A glutamate sits on a strand of the co-chaperonin GroES, its negative charge close to a patch of hydrophobic side chains. This mixed surface was the target for a nanobody. Every structure and effect described here was predicted, and none rests on a binding measurement.

Target sequence: MSFKPLHDRIAIKPIENEEKTKGGIIIPDTAKEKPMQGEIVAVGNGVLNKNGEIYPLELKVGDKVLYGKWAGTEIEIKGEKLIVMKESDVFGIIN

Starting nanobody: DVQLQASGGGSVQAGGSLRLSCVASQNIDTFFLMGWYRQVPGSQRERVALITIAGIDYAGSVEGRFTISRDNAKNSIYLQMNNLKPEDSAVYYCRALNSGDYWGQGTQVTVSS

Co-folded model of the target and the binder:
């Protein structure tokens, strides 16, 4: 099964997060959802601007990213979970 | 556990060609992503050419010169490298990604001017 995200959408393979520091430091208030990590495995071609030109995504295949736990929609490809979301739903790129 | 065996590296003059091969120990249709990265000493590994679930992805520096392909019957991918330049000199690594993240040992490509 293949999958090509449309427009400004991306597909992310979730990565397990490290949970806390070695020193047992109190994790900040969890009233907000912890950000999730993932690797981008597919990107859309971009969005069409008003001049008819494709404005490509800044995100690229292979980028490691942070995103919200509830962002996007889970799909199953080749028996494994991926998450599809818009580029704007990603918090940032991790290096 | 998946094993990846890369081969086909060597030395060529600028303008020459090489063909890399990577053989996986399992069916390659199970991966989201499989392809080639390269690394020059002192730098991070960089993307070269990938077969992804959305199609083939090339780095701009190699597009038009390199062609990635696969042969599912042989559990293999290939990188045809044409019009090689000295800046293409690197260790080339095969990678395959699904729930696991697998890397080959690498094969040296050296392009002399």
């Amino acid at each position: 099964m293949s999958f090509k995200p449309l427009h400004d959408r991306i597909a992310i393979k979730p990565i397990e997060n490290e949970e806390k520091t070695k020193g047992g430091i109190i994790i900040p208030d969890t009233a907000k959802e912890k950000p999730m990590q993932g690797e981008i495995v597919a990107v859309g071609n971009g969005v069409l601007n008003k001049n008819g030109e494709i404005y490509p995504l800044e995100l690229k295949v292979g980028d490691k990213v942070l995103y919200g736990k509830w962002a996007g929609t889970e799909i199953e490809i080749k028996g494994e979970k991926l998450i599809v979301m818009k580029e704007s739903d990603v918090f940032g790129i991790i290096n | 556990d998946v094993q990846l065996q890369a081969s086909g590296g060597g030395s060529v003059q600028a303008g020459g060609s090489l063909r890399l091969s990577c053989v996986a120990s399992q069916n390659i249709d199970t991966f989201f992503l499989m392809g080639w990265y390269r690394q020059v000493p002192g730098s991070q590994r960089e993307r070269v050419a990938l077969i992804t679930i959305a199609g083939i992805d090339y780095a701009g520096s190699v597009e038009g010169r390199f062609t990635i392909s696969r042969d599912n019957a042989k559990n293999s991918i290939y990188l045809q490298m044409n019009n090689l330049k000295p800046e293409d000199s690197a260790v080339y690594y095969c990678r395959a990604l699904n729930s696991g993240d697998y890397w080959g040992q690498g094969t040296q490509v050296t392009v002399s001017s």

Numbering runs sequentially along each chain, without an antibody scheme. That glutamate, Glu39, began in a salt bridge with the nanobody's Arg95. The nanobody's Phe32 lay against target residues including Lys13 and Leu82, while its Ile53 made a backbone hydrogen bond with the target's Phe3. Each mutant was built on the best design so far, called the parent.

## Mutant 1: position 95

R95K, in CDR3, was predicted to boost binding greatly. Lysine kept arginine's salt bridge to the target's Glu39, and the binder's Asp101 gained one with Lys64, although its Ser99 lost a hydrogen bond to Glu80. The slimmer charged group may have let the loop settle better. This became the parent.

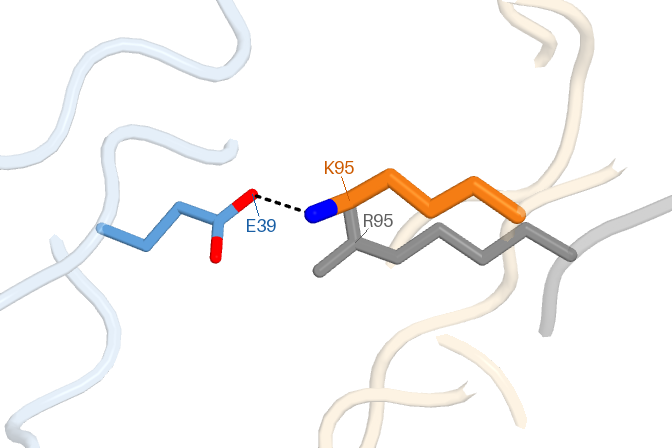
R95K beside the target's Glu39, with the old side chain gray, the new one orange and target residues blue. In every panel, a dashed line is a polar contact in that particular model; some don't hold up in repeat predictions, and the text doesn't count them.

## Mutant 2: positions 52 and 95

With T52S in CDR2 and K95R in CDR3, predicted affinity was far lower. No reliable pose emerged. Serine lacks the methyl group of Thr52, which had rested on the target's Val61, and restoring arginine undid the previous gain, so both may have contributed. The parent stayed.

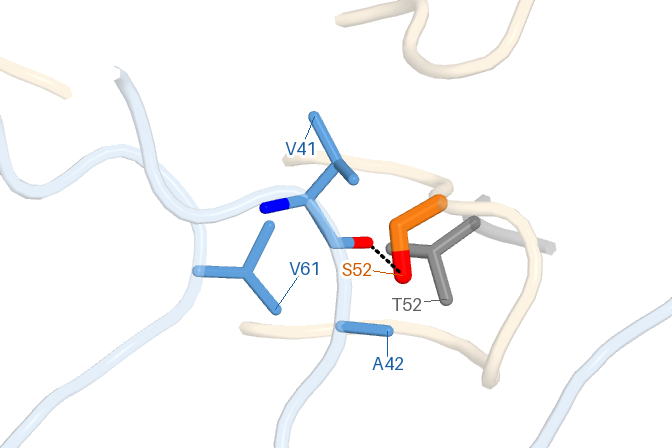
T52S near the target's Val41, Ala42 and Val61.

## Mutant 3: positions 33 and 97

L33Y in CDR1 and L97W in CDR3 were together computed to be favorable. Leu33 had touched the target's Val41, whereas tyrosine lay against Glu39, Val61 and Gly62. Tryptophan extended Leu97's contact with Glu39 to Lys13 and Val41. Both new side chains hydrogen-bonded to Glu39, which leucine's cannot do. Both were carried forward.

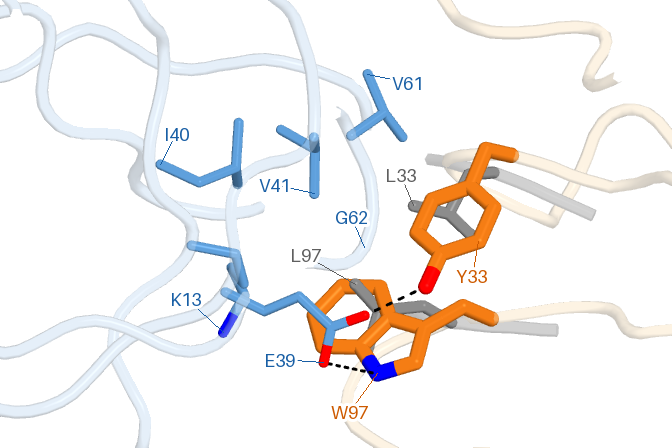
L33Y and L97W around the target's Lys13, Glu39, Val41 and Val61.

## Mutant 4: position 53

I53M, in CDR2, left predicted affinity about the same. Methionine kept the backbone bond to the target's Phe3 and reached beyond Ala42 to Met1, Ser2, Val41 and Leu82. CDR1 lost its hold on the target's Lys78, perhaps cancelling the benefit. The parent was unchanged.

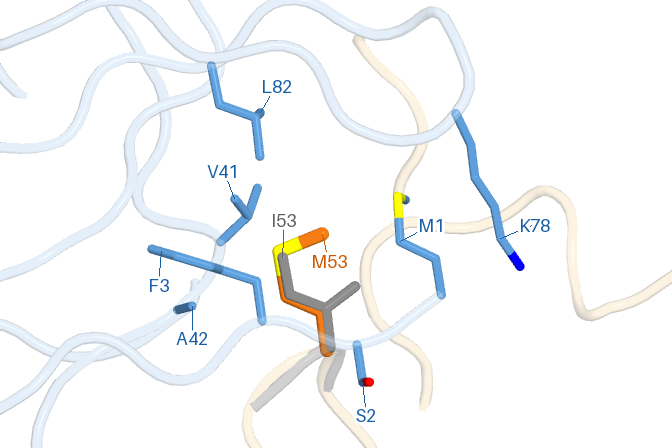
I53M among the target's Met1, Phe3, Val41 and Leu82.

## Mutant 5: positions 32 and 54

F32Y in CDR1 plus A54L in CDR2 was expected to hurt badly. Tyrosine hydrogen-bonded to the target's Lys13 but gave up phenylalanine's contacts with Val41, Lys78 and Leu82. Alanine had touched Lys4 and Ala42, while leucine entered the hydrophobic patch of Phe3, Val41, Ala42, Ile77 and Leu82. The binder shifted, taking its Tyr33 and Thr52 off Val61, and the pair was dropped.

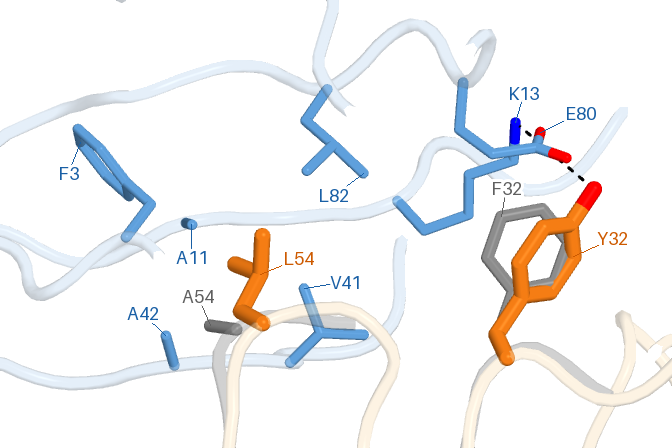
A54L and F32Y near the target's Phe3, Lys13, Val41 and Leu82, with the old binder laid onto the new pose.

## Mutant 6: position 101

The CDR3 replacement D101T was computed to be roughly neutral. Aspartate had sat near the target's like-charged Glu39 while pairing with Lys64, and threonine made no lasting contact. Losing a repulsion and an attraction together may have evened out. The parent stood.

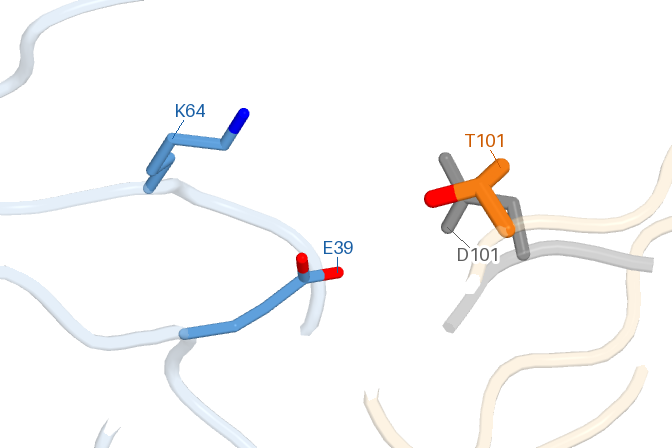
D101T with the target's Glu39 and Lys64.

## Mutant 7: positions 33, 54 and 101

Combining Y33L, A54L and D101T hardly moved predicted affinity. Leu54 again filled the target's hydrophobic patch, but Leu33 only grazed Glu39, without tyrosine's hydrogen bond, and Thr101 gave up the salt bridge to Lys64. Gains and losses apparently balanced, and none of the replacements was kept.

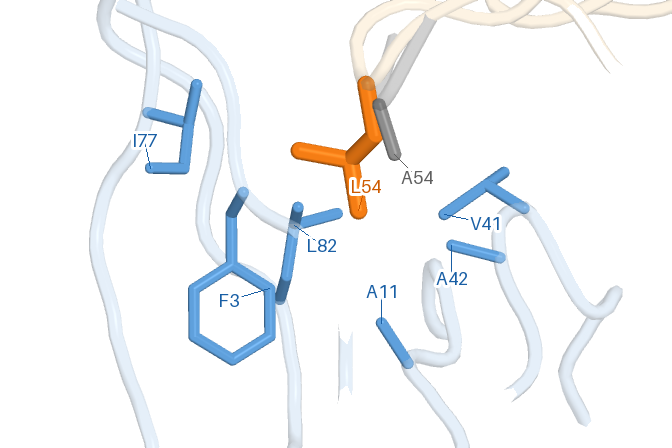
A54L against the target's Phe3, Val41, Ile77 and Leu82, with the old binder laid onto the new pose.

## Mutant 8: positions 50, 54 and 99

L50E and A54L in CDR2, with S99L in CDR3, were predicted to diminish binding sharply. The complex could not be modelled with confidence. Leu50 had lain on the target's Val61, an unwelcoming neighbor for a charge, while Ser99 had only brushed Lys13 and Glu80. Glutamate is a plausible but unproven culprit. The mutant was discarded.

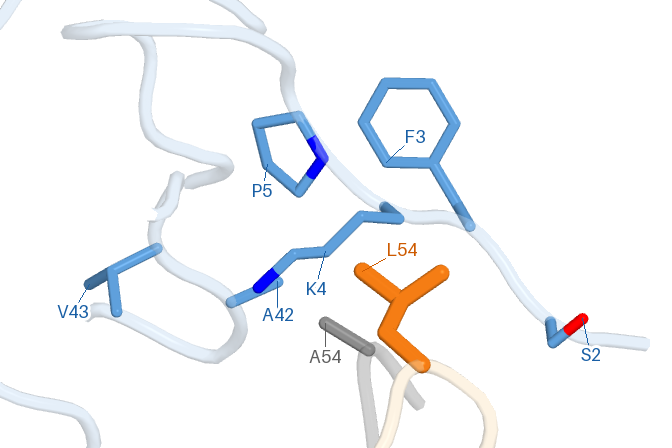
A54L near the target's Phe3, Lys4 and Ala42, with the mutant laid onto the parent's pose.

## Mutant 9: positions 33, 53 and 54

Predicted affinity was higher with Y33I, I53M and A54L. Ile33 lost tyrosine's hydrogen bond but lay against the target's Glu39 and Val41. Leu54 occupied the hydrophobic patch, and Met53 left Phe3 and Ala42 for Val41, Ile77, Glu80 and Leu82, with a backbone hydrogen bond to Lys78. The binder's Thr52 also bonded to Val41's backbone.

Neither I53M nor A54L had brought a gain in earlier mutants, so the fit probably depended on the combination. All three entered the parent.

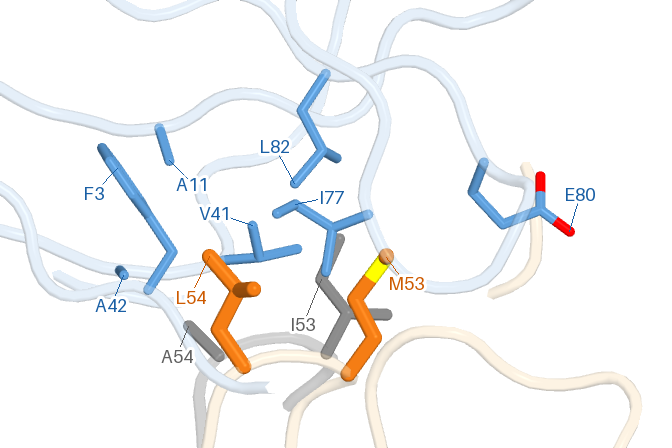
I53M and A54L among the target's Phe3, Val41, Ile77 and Leu82, with the old binder laid onto the new pose.

## Mutant 10: positions 32 and 101

F32Y with D101T was expected to help. Tyrosine kept phenylalanine's contacts with the target's Lys13 and Glu80 and added a hydrogen bond to Glu80. Threonine removed a negative charge near Glu39, and this time there was no Lys64 salt bridge to lose. Either could explain the gain, and both were kept.

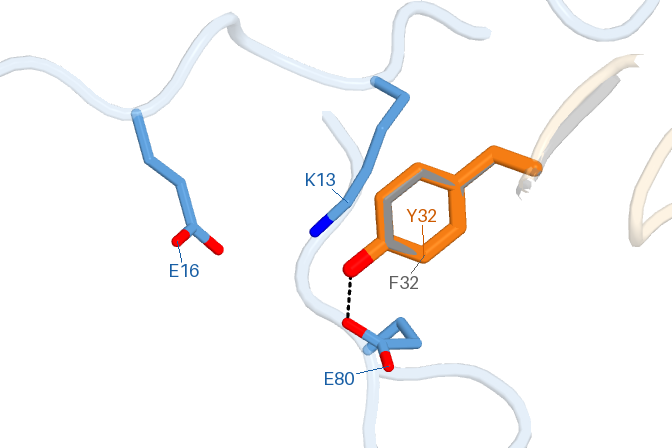
F32Y beside the target's Lys13, Glu16 and Glu80.

## Mutant 11: positions 53, 57 and 97

M53A and D57M in CDR2, plus W97H in CDR3, were computed to be highly unfavorable. No dependable pose was found. Met53 had covered the target's Val41 and Leu82, Asp57 had touched Val61, and Trp97 had spanned Lys13, Ile15 and Glu39. Shrinking positions 53 and 97 probably removed too much contact, and the parent remained.

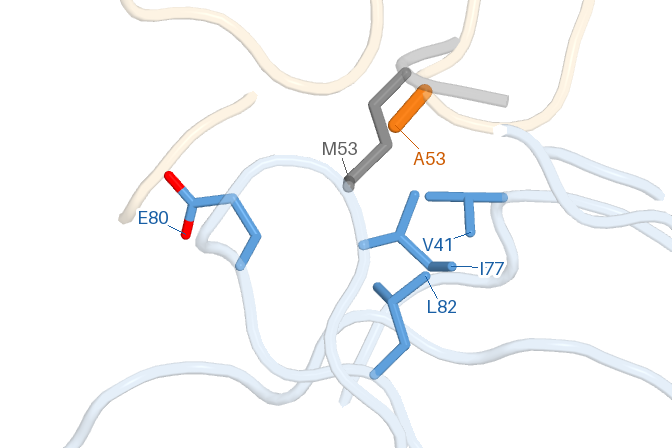
M53A near the target's Val41, Ile77, Glu80 and Leu82, with the mutant laid onto the parent's pose.

## Mutant 12: positions 32, 54 and 57

Y32Q, L54V and D57R sent predicted affinity far lower. The binder's placement became uncertain. Glutamine removed the ring lying on the target's Lys13 and Glu80, valine shortened the reach into the hydrophobic patch, and arginine reversed the charge beside Val61. Their effects could not be separated, and none was kept.

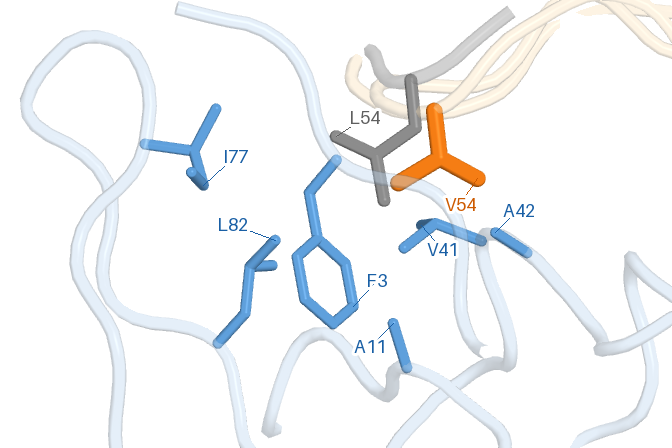
L54V facing the target's Phe3, Val41, Ile77 and Leu82, with the mutant laid onto the parent's pose.

## Mutant 13: positions 54 and 99

L54F together with S99D was predicted to diminish binding substantially. Phenylalanine retained leucine's contacts and added the target's Ser2, but the binder's Thr52 and Met53 stopped packing against Val41, suggesting crowding. Aspartate also lost serine's contact with the target's Ile15. The parent was retained.

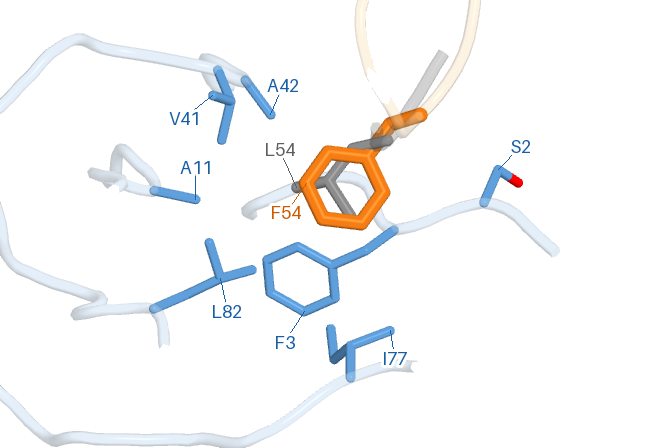
L54F among the target's Ser2, Phe3, Val41, Ile77 and Leu82.

## Mutant 14: position 101

The conservative replacement T101S was computed to be strongly unfavorable. Threonine and serine both merely skimmed the target's Glu39, so the contacts do not explain the result. Threonine stayed.

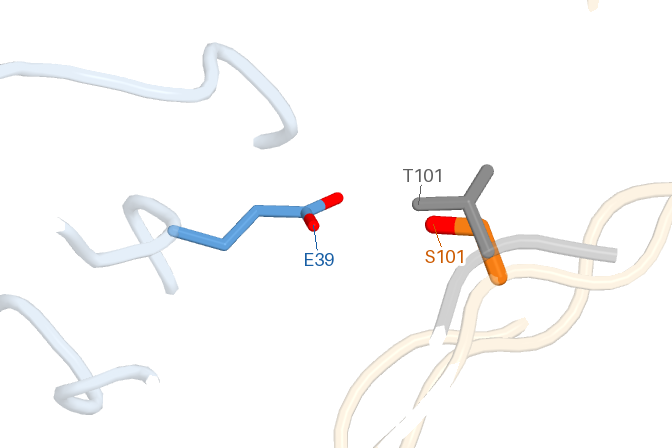
T101S near the target's Glu39.

## Mutant 15: positions 32, 57 and 99

Y32R, D57G and S99R were expected to hurt considerably. They yielded no trustworthy pose. The arginines replaced side chains touching the target's Lys13, Glu80 and Ile15, possibly bringing repulsion from Lys13, while glycine removed the side chain resting on Val61. The parent was unchanged.

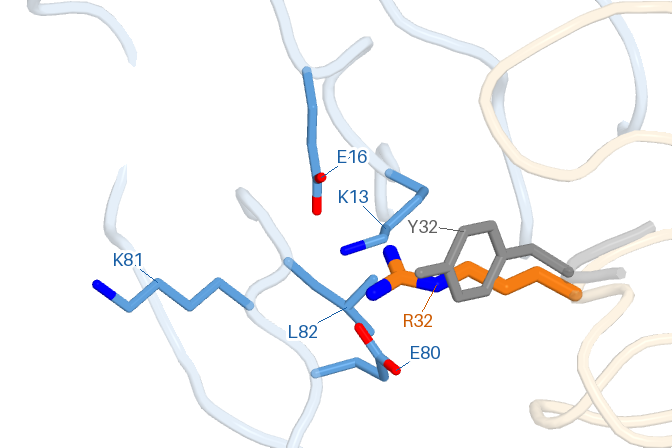
Y32R near the target's Lys13, Glu16 and Glu80, with the mutant laid onto the parent's pose.

## Mutant 16: position 97

After W97T alone, predicted affinity was much lower. Threonine still hydrogen-bonded to the target's Glu39 but no longer reached Lys13 or Ile15, and the binder's Tyr32 came away from Glu80. Tryptophan's broad ring therefore seemed to supply something a hydrogen bond could not, and it was retained.

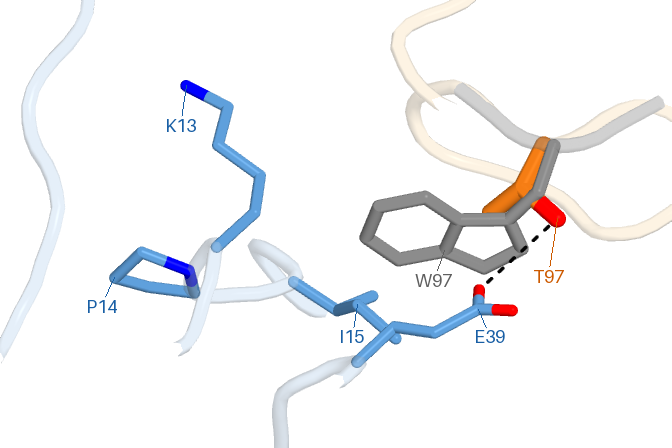
W97T with the target's Lys13, Ile15 and Glu39.

## Mutant 17: positions 32 and 54

Y32W and L54W were computed to be very unfavorable. No convincing complex formed in the model. Tryptophan lacks tyrosine's hydroxyl for bonding to the target's Glu80, and it may be too bulky for the patch leucine had filled. Both were rejected.

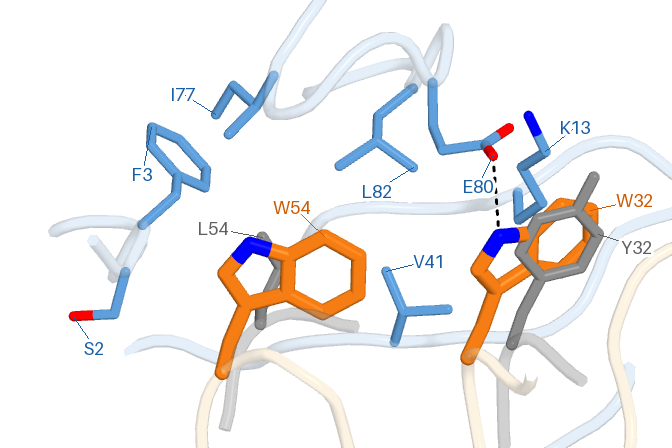
L54W and Y32W near the target's Phe3, Lys13, Val41 and Glu80.

## What the target wants

The best design was mutant 10, carrying F32Y, L33I, I53M, A54L, R95K, L97W and D101T. Its modelled interface was confident, and its predicted affinity was far higher than at the start.

Final nanobody: DVQLQASGGGSVQAGGSLRLSCVASQNIDTFYIMGWYRQVPGSQRERVALITMLGIDYAGSVEGRFTISRDNAKNSIYLQMNNLKPEDSAVYYCKAWNSGTYWGQGTQVTVSS

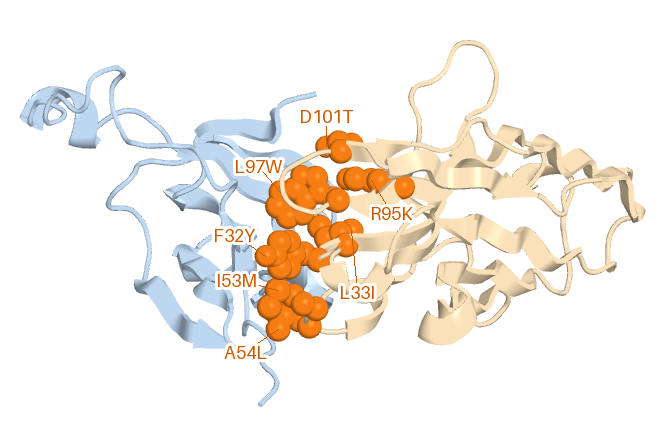
The final complex, with the target pale blue, the binder pale orange and side chains that differ from the start as orange spheres.

Around the target's Glu39, the predictions favor lysine at binder position 95 for a salt bridge and tryptophan at 97 for a hydrogen bond plus coverage of Lys13 and Ile15. These two have the clearest support, since each position was also changed alone.

On the hydrophobic surface around the target's Val41, the predictions favor the binder's Ile33, Met53 and Leu54 as a set, with Thr52 bonding to the target backbone and Leu50 resting on Val61. With that set in place, they favor Tyr32 reaching the target's Glu80, together with an uncharged Thr101.

They argue against small side chains at binder position 97 and serine at 101. More tentatively, because these came with other replacements, they disfavor aromatic rings at 54, a truncated side chain at 53, and new charges at 32, 50 or 99.